User: The feature that catches my eye on this bacterial Hsp90 ATPase activator homologue (AHSA1-like) domain is an exposed tryptophan in a loop, with prolines beside it. What surrounds it, and what is the starting minibinder?

Reply: The tryptophan is W47, in the loop F42 to W47. Around it lie strand residues such as F62, M66 and E72, the N74 to S76 stretch, and a helix carrying M140, G145 and W146. The binder places helix 1 along this surface, and helix 3 also reaches W47. Both the complexes and the binding outcomes discussed here are computed predictions, not laboratory measurements.

Target sequence: MTTLPAAAFDPALDLELKREVAVPPHLVWRAWTEPALLTQWFTPAPWRTTHCEIDLRPGGQFRTVMEGPNGEKNDSTGCFLFVVPETLLVFTDALGPGYRPLGSGFMTASIAIEPTATGTLYTARALHKDEAGRKQHEEMGFQQGWGTALDQLVALVRGM

Starting binder: NWKIFFMAFAVSNLLEEFKQASDEDDEDAMKKLLRAVERLLEILEEMADDLDEEEAEEYAGILDFMIRVLKEIAKELKLKLKQ

A model of the two together, with the target as the first chain:
Amino acid sequence: MTTLPAAAFDPALDLELKREVAVPPHLVWRAWTEPALLTQWFTPAPWRTTHCEIDLRPGGQFRTVMEGPNGEKNDSTGCFLFVVPETLLVFTDALGPGYRPLGSGFMTASIAIEPTATGTLYTARALHKDEAGRKQHEEMGFQQGWGTALDQLVALVRGM
Amino acid sequence: NWKIFFMAFAVSNLLEEFKQASDEDDEDAMKKLLRAVERLLEILEEMADDLDEEEAEEYAGILDFMIRVLKEIAKELKLKLKQ
């Protein structure tokens, strides 16, 4: 089963990128779930992902550290909510490891991976607590940003 | 939280478009890009003005860097478009 376990897509609160990419589903999964791969595609130049921790289970830690060229850092943590190998990854920054509530959260994200005849149908959704959060994410260029991230993932996978 | 990761992609995309538009000296592309840079700058500056203490500690430095990059791009585009 590859659908989100939560409610249907809500256009007032949710954003979605859906693209078919010519790479195998299992490599898309590896790029998301292996720290050594994730650090290579997760952020754009001039920033880098310098550290990644993945405890790949419901409630397990998902942590990334992004660094800027002048040593600026962003240390983000959250947890996974659903892990269905090669099919569905759901995580959030509203809860930390063990589902501990955090003081602020931006989104819950889902990555659905479906095989096709030529590769993978990749569906990324971002779920927000209110319309203001959705609007802010959309205005920051959700489609372009998540699309560029996917392009970087595909480029990594093709060079493997 | 991962909000700043998505801002990084927005800024990076504009930086790449700036390099390309400048290399090709494409006036229409530079005008379109200047509008996009100014819109994102407005969003980031409003965000920086609204940071609480916890948010400021978490990402004010990287946000300030992003704002500075966008301001420099806008300045260069305005200069090129006056020629």

User: Take that start as the reference. The first variant carries A10G in helix 1 and R39E in helix 2. In the reference, A10 only grazes the target's M140, and R39 sits loosely near its E139. What happens?

Reply: Predicted binding is reduced, so the reference stays. G10 still just grazes M140, while E39 has no steady contact. The likely reason is charge: R39 could attract E139, whereas E39 would repel it. The pair doesn't show how much A10G matters.

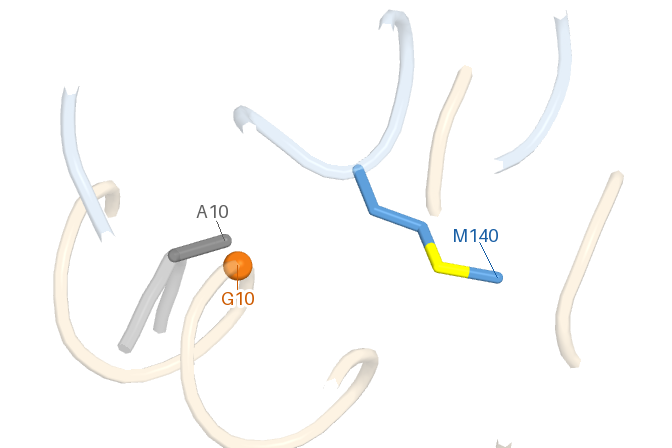
Close-up of A10G beside target residue M140, with the old side chain gray, the new one orange and the target blue. Only one of the repeated predictions is pictured each time, with dashes for its possible hydrogen bonds; the text counts only contacts that most of the models share.

User: Next, W2F and F9L, both in helix 1. W2 packs against the target's F62, S76, G78, F91 and D93 and hydrogen-bonds to T64. F9 covers F42, T43, P44, G145, T148 and A149.

Reply: This variant is predicted to bind more tightly, and it becomes the new reference. F2 keeps F62, S76, F91 and D93 and adds T77, but loses the T64 bond. L9 keeps only P44 and G145. Side-chain contact alone doesn't explain the gain. Perhaps the smaller groups relieve crowding, as the binder's N1 now forms backbone hydrogen bonds with N74 and D75.

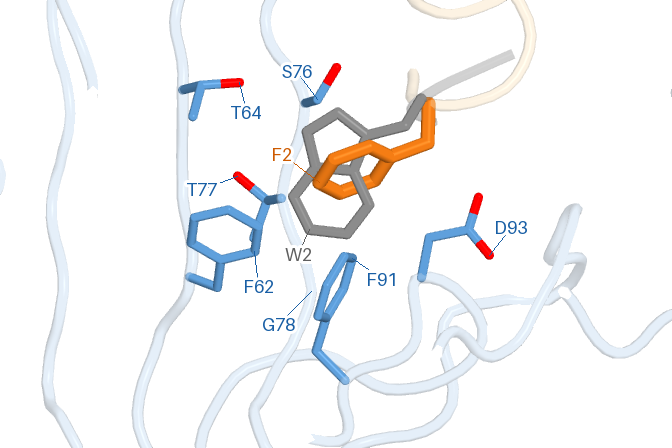
Close-up of W2F with target residues F62, T64, S76, T77, G78, F91 and D93.

User: Now A8D with A10W. A8 packs on W47 and M66, and its backbone hydrogen-bonds to W47. A10 rests on M140.

Reply: The combination is predicted to be strongly damaging, and the reference is kept. Neither new side chain can be placed with confidence, so there are no contacts to interpret. A plausible reason is that D8 puts a negative charge against the greasy surface of W47 and M66, though W10 may be just as much to blame.

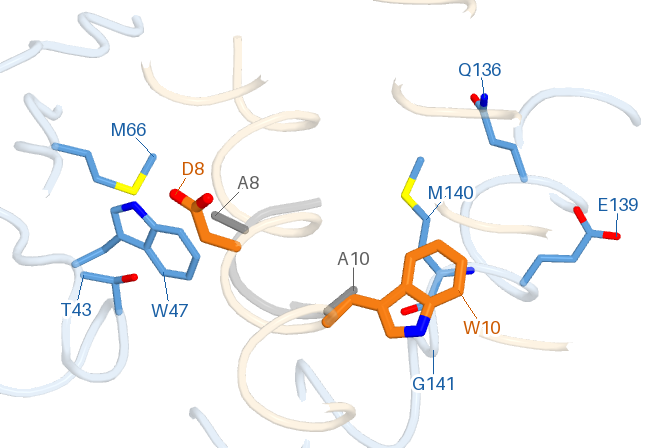
Close-up of A8D and A10W near target residues T43, W47, M66, Q136, E139, M140 and G141.

User: What about A8V together with F65A? F65, in helix 3, packs on W47, P69 and E72; A8 is as before.

Reply: Predicted binding is greatly reduced, and the reference stands. V8 still touches W47 and M66 but loses its backbone bond to W47. A65 keeps W47 and E72 but gives up P69. Alanine is probably too small to replace the phenylalanine ring, but the two swaps can't be separated here.

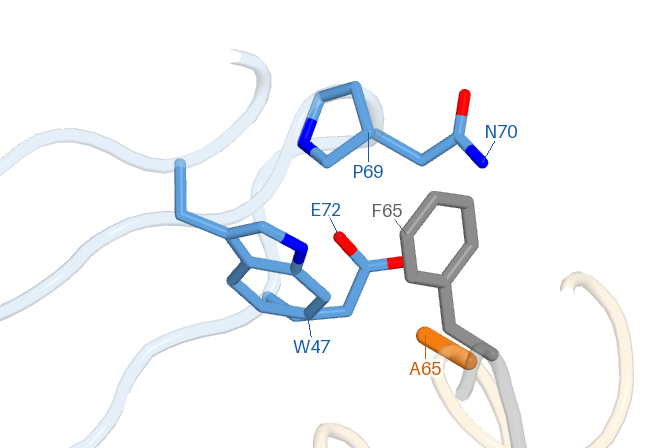
Close-up of F65A with target residues W47, P69, N70 and E72.

User: A8V again, this time with F2L. F2 lies against F62, S76, T77, F91 and D93.

Reply: That is predicted to be severely deleterious, so nothing carries forward. L2 shifts to F91, D93 and M107, leaving F62, S76 and T77. V8 again lacks the backbone bond to W47. Leucine has no aromatic ring to offer F62, which may be part of the cost.

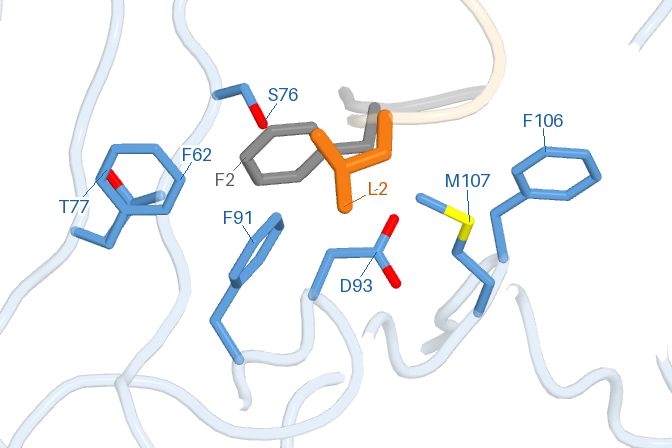
Close-up of F2L with target residues F62, S76, T77, F91, D93, F106 and M107.

User: Then I4N and A10Y, again in helix 1. I4 packs on N74, and A10 on M140.

Reply: This one is predicted to bind far more weakly; the reference is unchanged. Yet Y10 gains a lot: hydrogen bonds to H137 and W146, plus packing on M140, G141, F142 and G145. N4 hardly meets M66 or N74. Perhaps the bulky tyrosine disturbs its surroundings, since F6 leaves H137 and N1 loses its backbone bonds to N74 and D75.

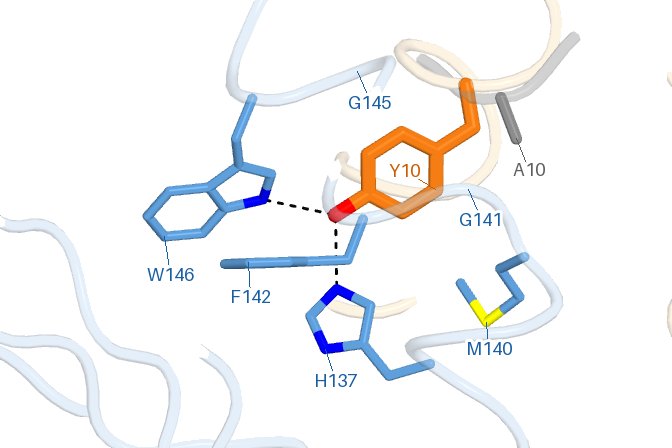
Close-up of A10Y with target residues H137, M140, G141, F142, G145 and W146.

User: L9K and E58D? L9 packs on P44 and G145. E58, in helix 3, sits loosely near K73 and D75.

Reply: Predicted to be very harmful, and not adopted. K9 hydrogen-bonds to the backbone of F42 and still touches P44, but leaves G145. D58 merely grazes K73. The likeliest reason is that lysine's charge is poorly suited to a spot where leucine made greasy contacts, and one hydrogen bond doesn't repay that.

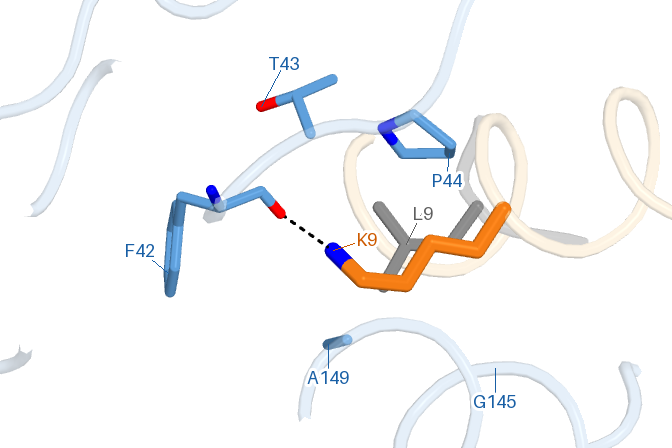
Close-up of L9K with target residues F42, T43, P44, G145 and A149.

User: A10G returns, paired with S12D. S12 packs on P44, and its side chain hydrogen-bonds to the backbone of A45.

Reply: Predicted binding drops sharply, and the reference holds. D12 loses both of those contacts and only brushes P46 and W47, while G10 barely reaches M140. Aspartate is larger than serine and charged, so it may not fit where the small hydroxyl did. A10G could contribute too.

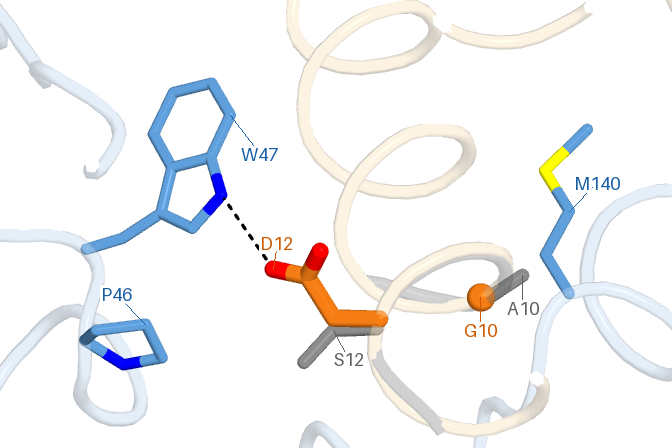
Close-up of S12D and A10G near target residues P46, W47 and M140, with the old binder laid onto the new pose.

User: N1G and N13Y come next. N1, in the loop before helix 1, makes backbone hydrogen bonds to N74, D75 and S76. N13's side chain bonds to T148 and to the backbone of Q144.

Reply: The variant is predicted to be deleterious, so the reference remains. G1 keeps the bonds to N74 and S76 but not the one to D75. Y13 still packs on Q144 without either hydrogen bond. Losing asparagine's amide at position 13 is a reasonable explanation, though N1G may add to the loss.

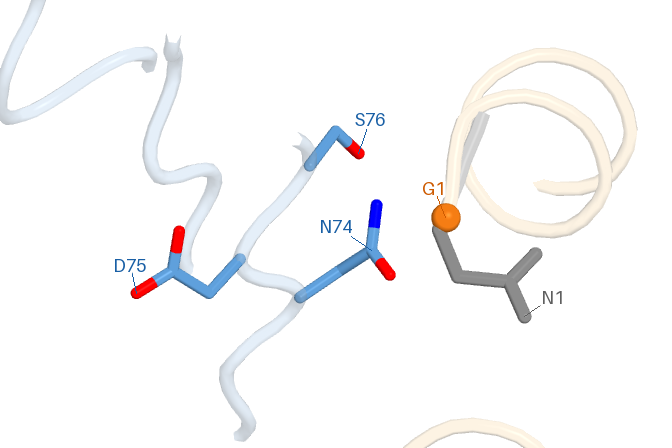
Close-up of N1G with target residues N74, D75 and S76.

User: How about tyrosine twice, L9Y and F65Y? L9 touches P44 and G145, and F65 touches W47, P69 and E72.

Reply: Predicted binding is reduced, and neither swap is kept. Y9 reaches much more of the target: it packs on F42, T43, P44, G145, T148 and A149, and hydrogen-bonds to Q152 and the backbone of F42. Y65 keeps F65's contacts. Extra reach evidently isn't enough; the larger Y9 may crowd the interface, as the backbone bonds of N1 to N74 and D75 and of A8 to W47 disappear.

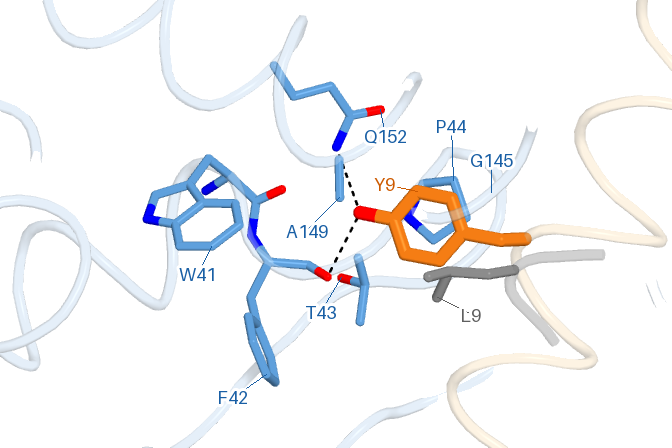
Close-up of L9Y with target residues W41, F42, T43, P44, G145, A149 and Q152.

User: F5Y and V11F, both in helix 1? F5 packs on F42, T43 and M66, and V11 on W47.

Reply: This pair is predicted to be advantageous and becomes the new reference. Y5 keeps F42 and T43, drops M66, and hydrogen-bonds to the backbone of F42. F11 covers P46 as well as W47. The added hydrogen bond and the larger aromatic surface both look favorable, but their shares can't be divided.

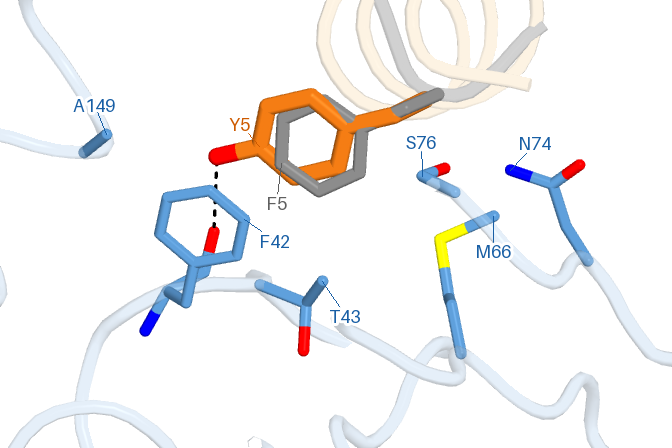
Close-up of F5Y with target residues F42, T43, M66, N74, S76 and A149.

User: On that new reference, M7A and A8L. M7 packs on M140; A8 still packs on W47 and M66, with its backbone bond to W47.

Reply: Predicted to bind much more weakly, so the reference stays. A7 still touches M140, and L8 still touches W47 and M66, but the backbone bond to W47 is gone. Leucine may simply be too bulky for this close contact, though the loss of M7 could matter as well.

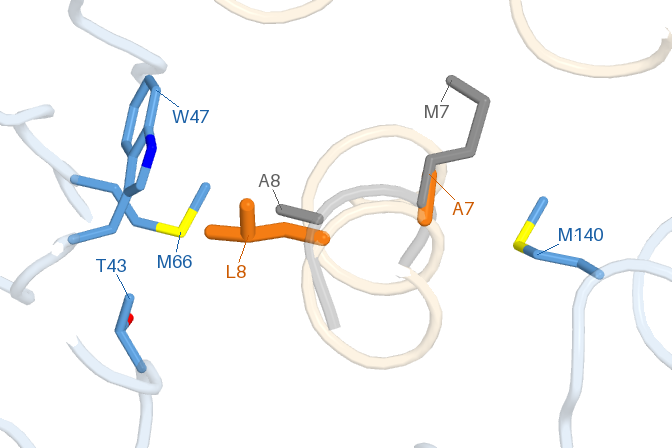
Close-up of A8L and M7A with target residues T43, W47, M66 and M140.

User: I4V and F6S? I4 packs on N74, while F6 spans F106, M107, H137 and W146.

Reply: Predicted binding is essentially unchanged, and the reference is retained. V4 still meets N74. S6 keeps only H137, although L9 now reaches W146. The contacts don't explain why losing so much of F6's packing costs so little.

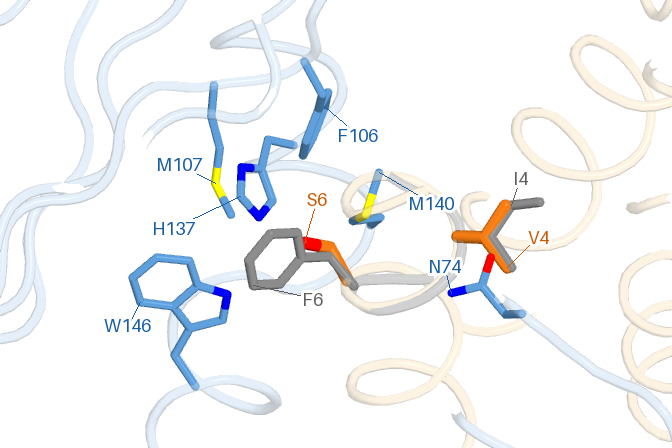
Close-up of F6S and I4V with target residues N74, F106, M107, H137, M140 and W146.

User: F2L once more, now with A8L. F2 currently packs on F42, F62, S76, T77 and D93, with a backbone bond to S76.

Reply: It is predicted to be heavily damaging, and the reference stands. L2 again moves to F91, D93 and M107. L8 keeps its packing and its backbone bond to W47. As before, the missing aromatic ring at position 2 is a likely cost, with bulk at position 8 a possible second one.

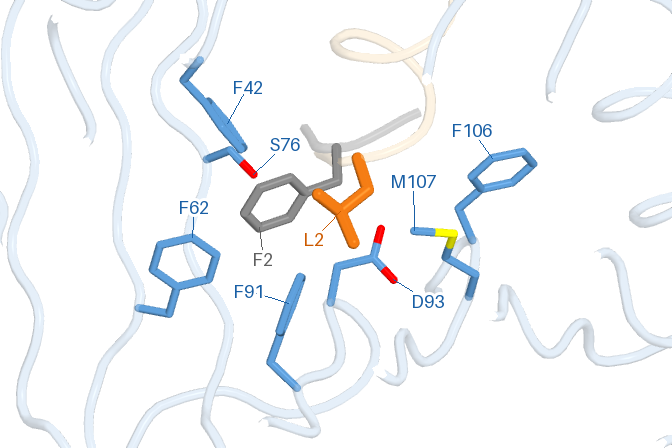
Close-up of F2L with target residues F42, F62, S76, F91, D93, F106 and M107.

User: And E58Q with I62M, both in helix 3? E58 sits close to D75, like charge near like charge, and I62 packs on W47 and E72.

Reply: The swaps are predicted to be harmful, so the reference remains. Q58 only grazes K73. M62 touches more than I62 did, adding M66, K73 and N74. Nothing in those contacts accounts for the loss, though N1 again gives up its backbone bonds to N74 and D75.

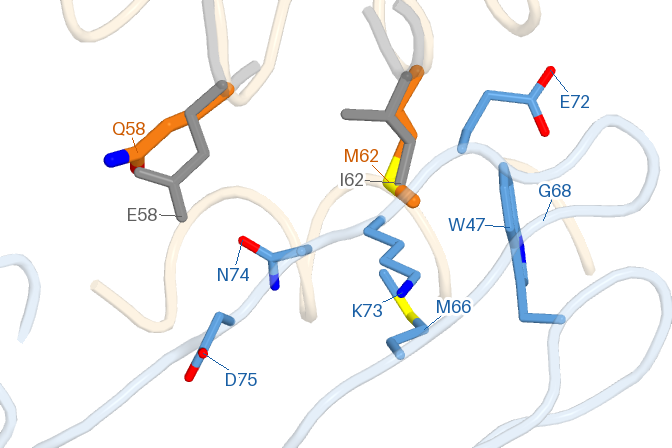
Close-up of I62M and E58Q with target residues W47, M66, G68, E72, K73, N74 and D75.

User: Which sequence does that leave as the best?

Reply: The reference with W2F, F5Y, F9L and V11F, which is predicted to bind far more tightly than the start.

Best design: NFKIYFMALAFSNLLEEFKQASDEDDEDAMKKLLRAVERLLEILEEMADDLDEEEAEEYAGILDFMIRVLKEIAKELKLKLKQ

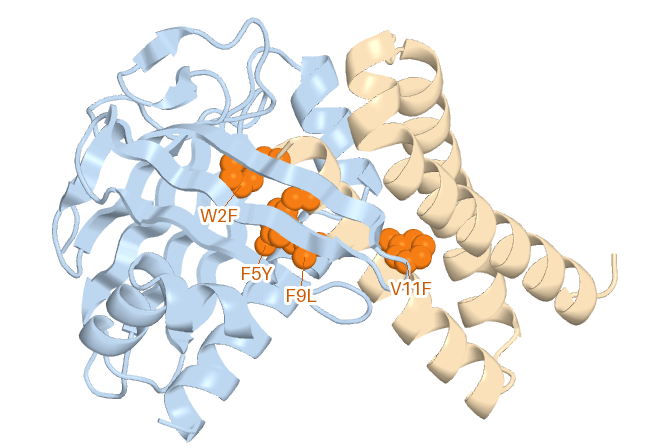
The whole complex of the best design, target pale blue and binder pale orange, with W2F, F5Y, F9L and V11F as orange spheres.

User: So what does this target want from a binder?

Reply: The predictions favor a closely fitted helix 1. Position 2 suits phenylalanine, against F62 and S76; leucine does badly there twice, each time alongside a swap at A8. Position 5 suits tyrosine, which pairs ring packing with a hydrogen bond to F42's backbone, and position 11 suits phenylalanine on P46 and W47, though those two were only seen together.

Position 8 should stay small: aspartate, valine and leucine all accompany large losses. Alanine is also the safest choice at position 10, where glycine, tryptophan and tyrosine all appear in weaker variants. Position 9 favors a medium-sized greasy side chain, leucine, over lysine or tyrosine. S12 and N13 are best kept for their hydrogen bonds to the target, and N1 for its backbone bonds near D75. In helix 3, F65 and I62 supply greasy contact with W47. Positions 4 and 6 look more forgiving, at least for valine and serine together.

What to avoid is charge at positions 8, 9 and 12, and bulk added just to gain contacts: Y9 and Y10 both touch more of the target in variants predicted to bind more weakly. Because every variant pairs two swaps, each of these lessons is a lean, not a proof.